Client: The target is the nucleotide exchange factor GrpE from Spirochaetota: MEKNMGDTGDKVETGEDVMKLVRNNEIKLTNILTKMVFLESSLDEILDKEEQENEKSFLSLIPIFDNLDAACNSALESENPELGKGLEIVKSKLLQYYSPQGLTPSAELGMKFDPRFHEAVGTAANSTEPGLISDVIVQGWLLAGKVLRFAKVIITT

The starting nanobody, numbered sequentially along its chain, is: EVQLVESGGGLVQPGGSLRLSCAASGVTLSNGYTGWFRQAPGKGREFVATHYSTDYFGRTNYADSVKGRFTISRDNAGNSVYLQMNSLRAEDTAVYYCLFWKYDDDNPAEEYDYWGQGTQVTVSS

Consultant: All the structures and binding effects I describe are computed predictions, not laboratory measurements.

Client: I'm worried Y33D might wreck binding. Should I be?

Consultant: Yes, binding is predicted to worsen. Tyr33, in the binder's CDR1, rests against the target's Val138, and with aspartate there the model finds no reliable binding arrangement. A short, charged side chain is probably a poor partner for that hydrophobic valine. The starting design remains the running best.

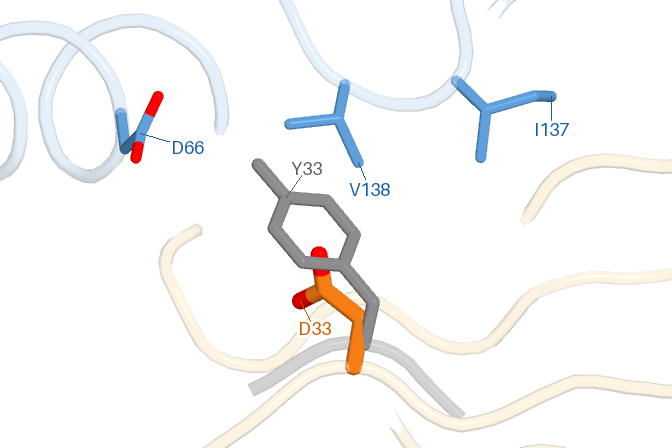
Y33D laid onto the earlier pose, with the old side chain gray, the new one orange, and target residues Asp66, Ile137 and Val138 blue. These views use one predicted model apiece and draw its polar contacts as dashes; the text goes by what most predictions agree on, which may be fewer bonds.

Client: I only have budget for mutants that improve binding. Does Y52R qualify?

Consultant: It doesn't; predicted binding goes down. Tyr52 in CDR2 lies against Asp66 and Ala70 on a target helix and hydrogen-bonds to its Asn67. Arginine might seem a match for Asp66, but the mutant cannot be placed with confidence. The ring's fit may matter more than an opposite charge, and Tyr52 stays.

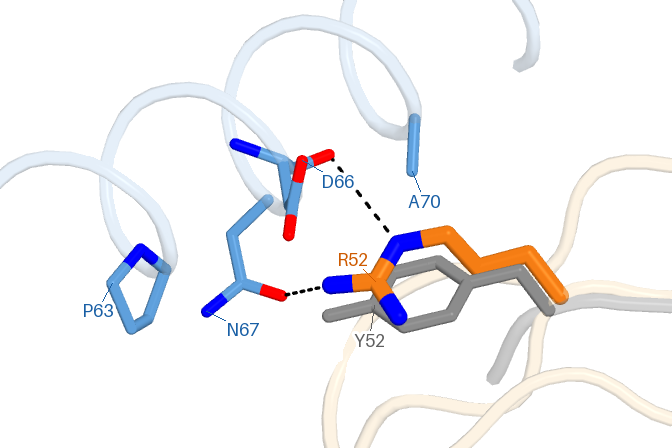
Y52R with target residues Pro63, Asp66, Asn67 and Ala70.

Client: Is G58N something I'd regret ordering, binding-wise?

Consultant: No, it is predicted to improve binding. Gly58 in CDR2 only grazes the target's Ala70, Asn73 and Ser74, whereas Asn58 makes a backbone hydrogen bond to Ser74. The binder's Arg45 also gains a backbone-to-backbone hydrogen bond with the target's Thr123. Asparagine is less flexible than glycine, so it may steady the loop against the helix. This mutant becomes the running best.

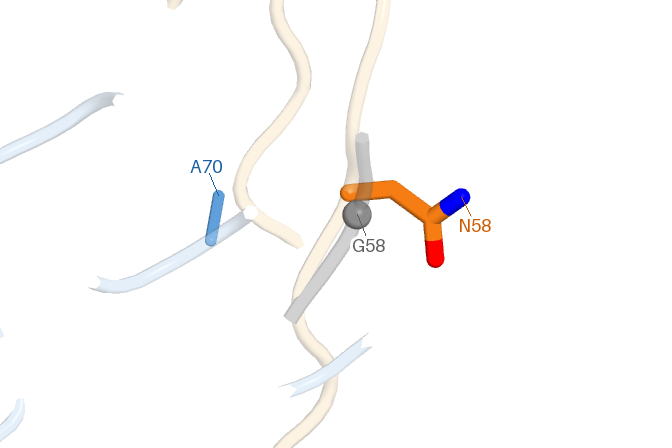
G58N with target residue Ala70.

Client: Should I worry that Y33R+F57E might wreck binding?

Consultant: Yes, modelled binding is far worse. In the running best, Tyr33 meets the target's Val138, and Phe57 in CDR2 covers the target's Ala70 and Ala71. The mutant has no convincing docked position. Both mutations put a charge where a ring meets nonpolar surface, a plausible cost, but their shares can't be separated. Neither is kept.

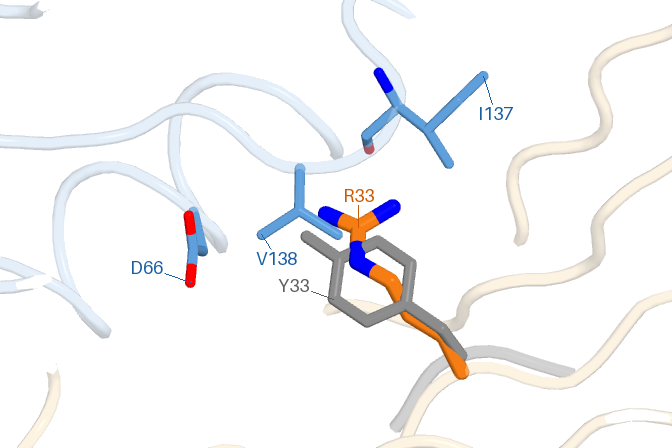
Y33R laid onto the earlier pose, with target residues Asp66, Ile137 and Val138.

Client: Does R59N earn a place in my budget?

Consultant: It doesn't; predicted binding is about flat. In the running best, Arg59 in CDR2 leans on the target's Asn73. Asn59 instead hydrogen-bonds to that residue and touches the target's Ala70, while the binder's Phe37 loses contact with the target's Gly122. The gains and losses may simply cancel. Arg59 stays.

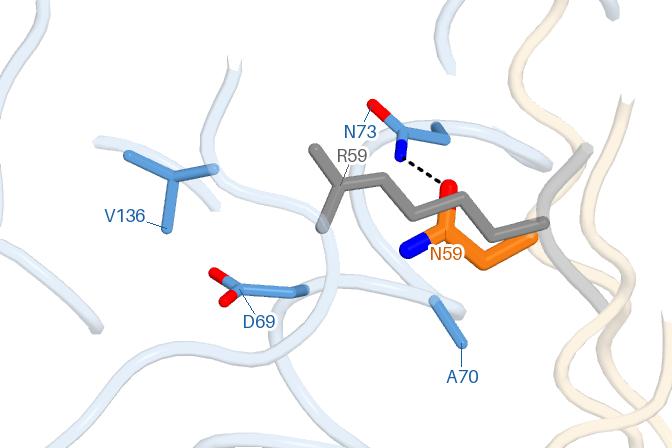
R59N with target residues Asp69, Ala70, Asn73 and Val136.

Client: Would I regret ordering W101F?

Consultant: Probably; binding is expected to get worse. Trp101 in CDR3 spreads across the target's Val121, Ile137, Val138 and Lys152, and with phenylalanine no trustworthy complex emerges. The smaller ring likely cannot span this broad, mostly hydrophobic patch, so the running best keeps tryptophan.

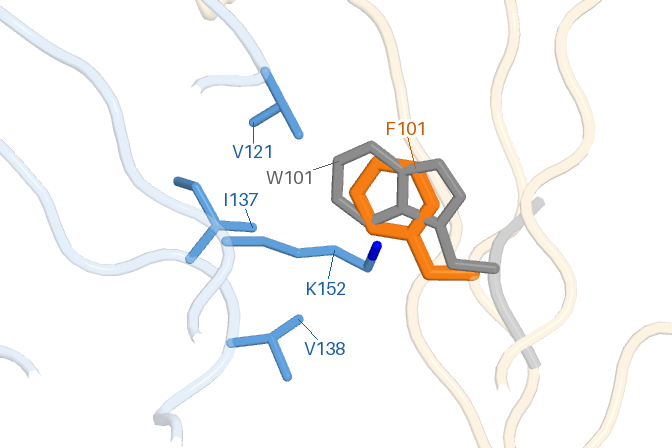
W101F with target residues Val121, Ile137, Val138 and Lys152.

Client: I'm worried P108Y might ruin binding. Should I be?

Consultant: No, it is predicted to enhance it greatly. Pro108 in CDR3 sits against the target's helical Leu59, Ile62 and Pro63, of which Tyr108 keeps only Leu59 in this model. Elsewhere, the binder's Arg59 gains a hydrogen bond to the backbone of the target's Val136, and framework Asn61 settles against the target's Ile137. The binder's Phe37 parts from the target's Gly122 and Ile154, and binder Arg45 loses its bond to target Thr123.

The local contacts don't explain so large a gain. Removing proline's backbone constraint may let the nanobody seat itself differently. The running best now carries G58N+P108Y.

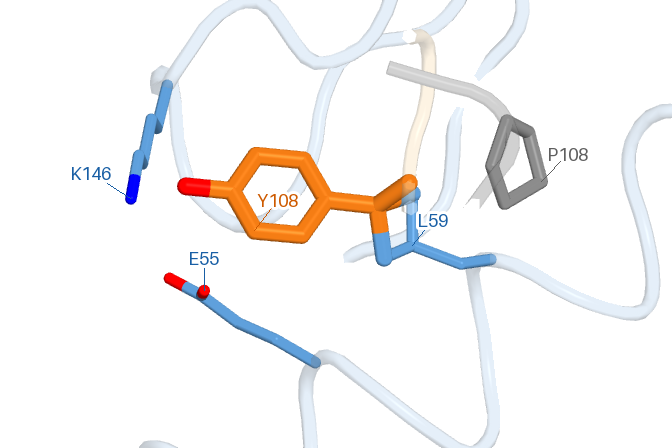
P108Y, with the old binder laid onto the new pose, and target residues Glu55, Leu59 and Lys146.

Client: If I pay only for better binding, does Y33F+Y52D qualify?

Consultant: It doesn't; computed binding drops sharply. In the running best, Tyr33 now hydrogen-bonds to the target's Asp66 as well as touching Val138, and Tyr52 still engages the target's Asp66, Asn67 and Ala70. The mutant's placement is too uncertain to read contacts from. Phenylalanine lacks the hydroxyl for the Asp66 bond, and Asp52 would bring a negative charge near that same acid. Either could contribute, and both tyrosines stay.

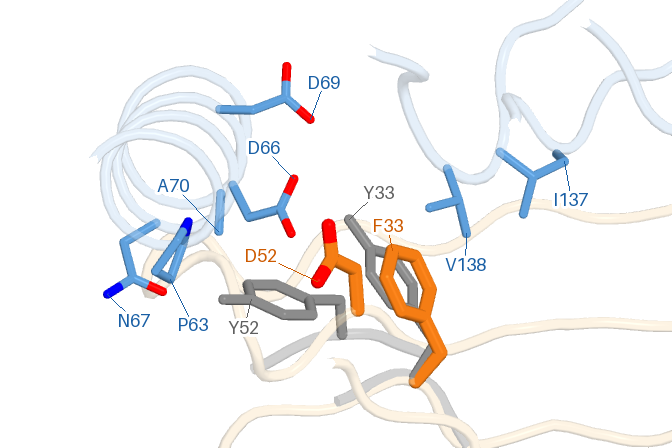
Y33F+Y52D laid onto the earlier pose, with target residues including Asp66, Asn67, Ala70 and Val138.

Client: Is D55G+Y56G an order I'd regret?

Consultant: No, predicted binding improves. Neither Asp55 nor Tyr56, both in CDR2, has a consistent contact with the target. Afterward Gly55 still has none, and Gly56 merely brushes the target's Ser74, so contacts don't account for the gain. The glycines may ease the loop's turn, though neither can be credited alone. Both join G58N+P108Y in the running best.

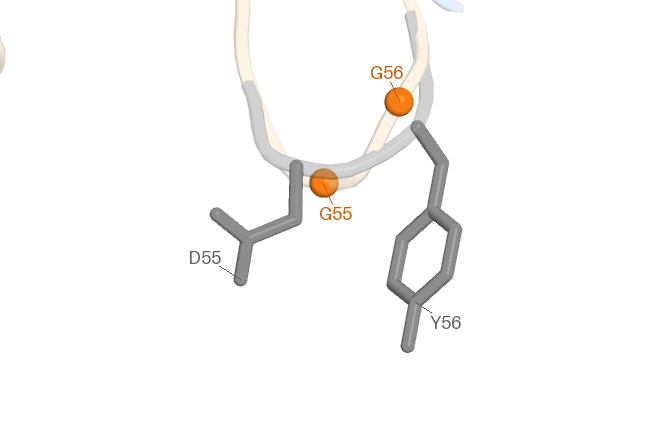
D55G+Y56G, with no target residue near enough to be drawn.

Client: Should I be worried about W101F on this new running best?

Consultant: Yes, binding is predicted to be far worse. Here Trp101 contacts the target's Val121, Val138 and Lys152, and Phe101 no longer reaches Val138. The binder's Arg59 also loses its bond to the target's Val136, and binder Asn61 leaves target Ile137, while the binder's Phe37 and Arg45 recover their earlier contacts. That suggests the larger ring helps hold the seating that comes with P108Y. Trp101 stays.

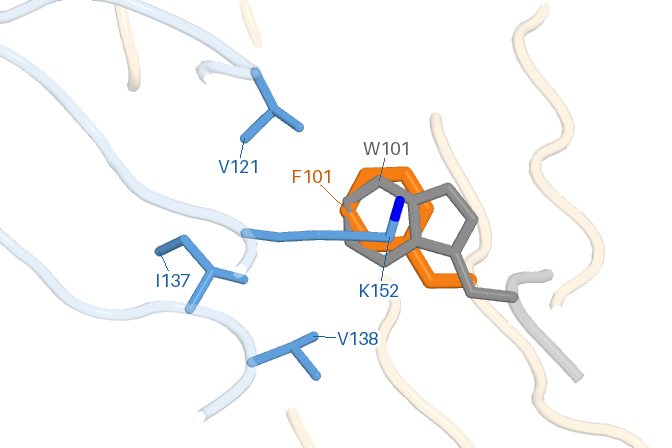
W101F with target residues Val121, Ile137, Val138 and Lys152.

Client: Does A109F qualify for my budget?

Consultant: It doesn't; modelled binding falls steeply. Ala109 in CDR3 lightly touches the target's Leu59 and Leu148. Phe109 engages neither leucine and only skims the target's Lys146. The binder's Trp101 gains contact with the target's Ile137, but binder Asp113 comes close to the like-charged target Glu119. There may be too little room for a ring without shifting the loop. Alanine is retained.

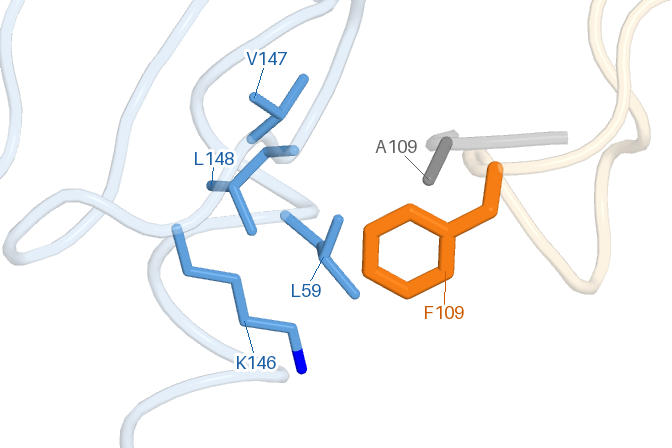
A109F with target residues Leu59, Lys146, Val147 and Leu148.

Client: Would I be sorry to order W101F+E111Q?

Consultant: Probably; predicted binding gets much worse. Phe101 again misses the target's Val138. Glu111 in CDR3 forms a salt bridge with the target's Lys152 while sitting near its Glu119; Gln111 removes that like-charge pairing but reduces the bridge to a hydrogen bond. On the binder, Asn61 again loses its contact as Phe37 and Arg45 regain theirs. W101F alone already fares far worse, so the effect of E111Q is unclear. Neither is carried forward.

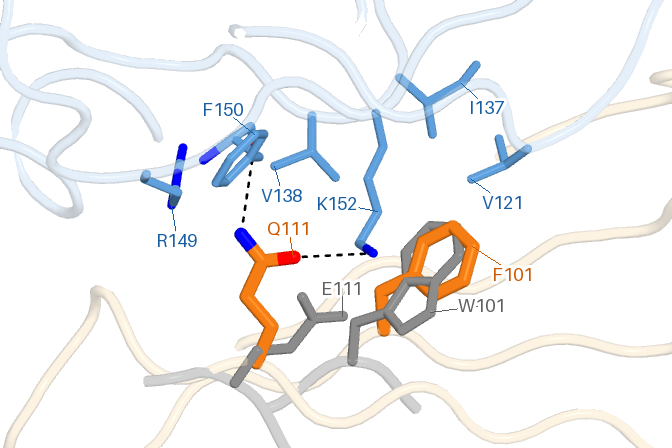
W101F+E111Q with target residues including Val121, Val138, Arg149 and Lys152.

Client: I'm worried Y103R might wreck binding. Should I be?

Consultant: Yes, a large loss is predicted. Tyr103 in CDR3 lies against the target's Arg149. Arg103 gains a salt bridge with the target's Asp66 but puts a positive charge beside Arg149. Elsewhere, the binder's Arg59 meets the target's Asp69, and binder Asp113 pairs with the target's Lys152 while nearing its Glu119. Repulsion and the lost ring contact apparently outweigh the new salt bridges. Tyr103 stays.

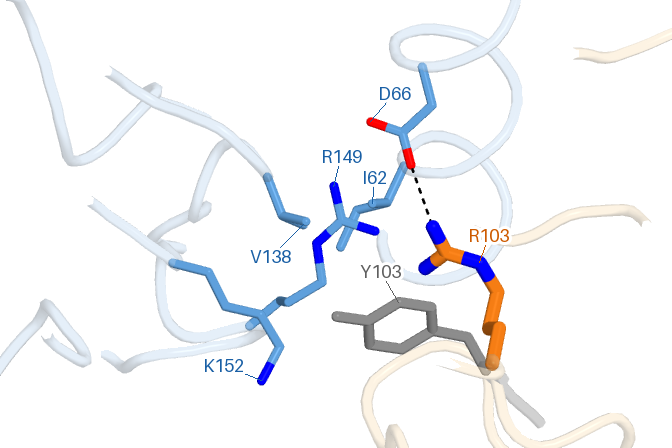
Y103R with target residues Ile62, Asp66, Val138, Arg149 and Lys152.

Client: Does N107I make the cut as an improvement?

Consultant: It doesn't; expected binding goes down. Asn107 in CDR3 hardly reaches the target's Leu59, while Ile107 nestles against it. However, the binder's Arg59 loses its hydrogen bond to the target's Val136 backbone. The local hydrophobic gain may come at the expense of the overall fit. The running best is unchanged.

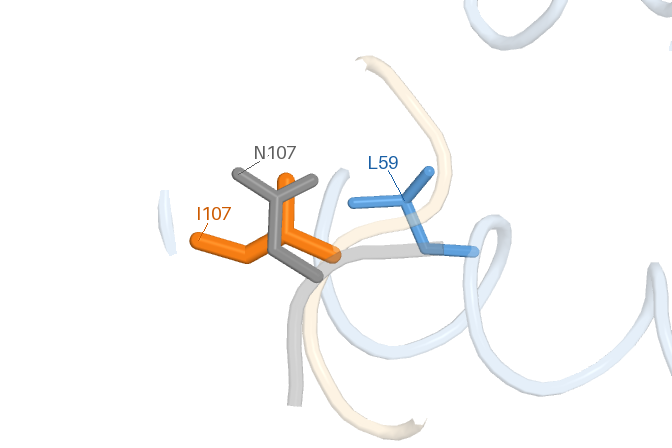
N107I with target residue Leu59.

Client: Is E111Q+D113Q something I'd regret ordering?

Consultant: Probably; computed binding gets worse. Glu111's salt bridge is lost, leaving Gln111 in only faint contact with the target's Lys152 and Glu119. Position 113, also in CDR3, has no lasting target contact before or after, and the binder's Asn61 gains a hydrogen bond to the target's Asp135. Losing the bridge plausibly costs more than relieving repulsion returns, though the mutations aren't separated. Neither is kept.

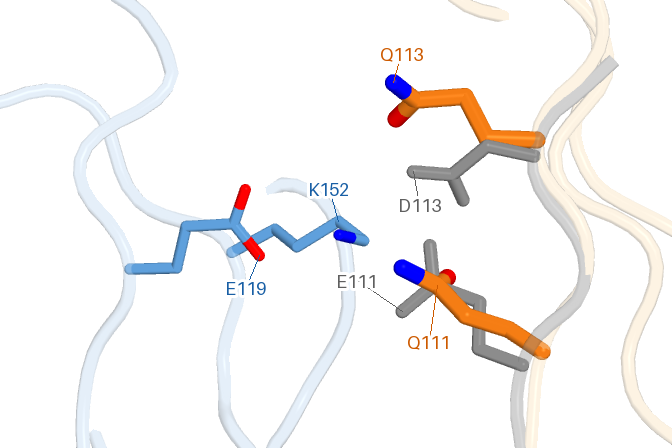
E111Q+D113Q with target residues Glu119 and Lys152.

Client: Which design is best overall?

Consultant: The one carrying D55G+Y56G+G58N+P108Y. It is predicted to bind far better than the start, with moderate confidence in the interface. Its sequence is: EVQLVESGGGLVQPGGSLRLSCAASGVTLSNGYTGWFRQAPGKGREFVATHYSTGGFNRTNYADSVKGRFTISRDNAGNSVYLQMNSLRAEDTAVYYCLFWKYDDDNYAEEYDYWGQGTQVTVSS

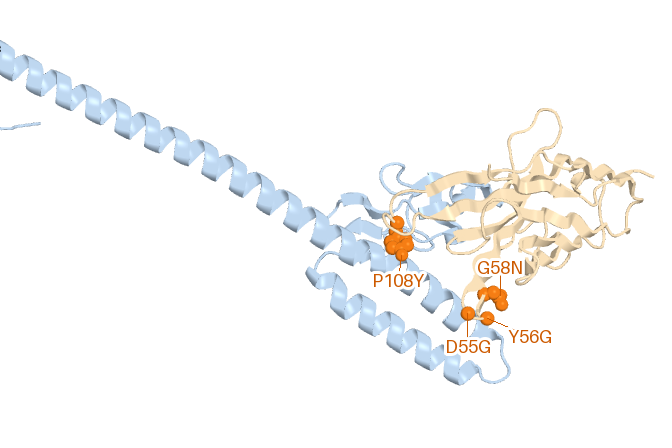
The whole final complex, with the target pale blue, the binder pale orange, and side chains that differ from the start as orange spheres.

Client: What does this target want from a binder?

Consultant: The predictions favor aromatic side chains over both its strands and its helical surface. Trp101 covers the target's Val121, Val138 and Lys152, where phenylalanine seems too small, and Tyr103 lies against the target's Arg149. Framework Phe37, Phe47 and Asn61 add cover across the target's Val121, Ile137 and Ile154, though no mutant tests them.

Along the target's helical stretch from Asp66 to Ser74, the model favors Tyr33 and Tyr52, which offer both rings and hydrogen bonds, alongside Phe57 and the backbone bonds at Asn58. Arg59 forms a salt bridge with the target's Asp69 in the final model, although asparagine does about as well on an earlier design. Glycines at binder positions 55 and 56 are favored as a pair. So is tyrosine over proline at 108, where it ends up against the target's Leu59, Ser60 and Pro63.

The predictions also favor a small residue at binder position 109, asparagine over isoleucine at 107, and probably an acid at 111 facing the target's Lys152. They argue against shrinking Trp101, adding hydrophobic bulk on either side of Tyr108, or trading interface rings for charges, even where a new salt bridge can form.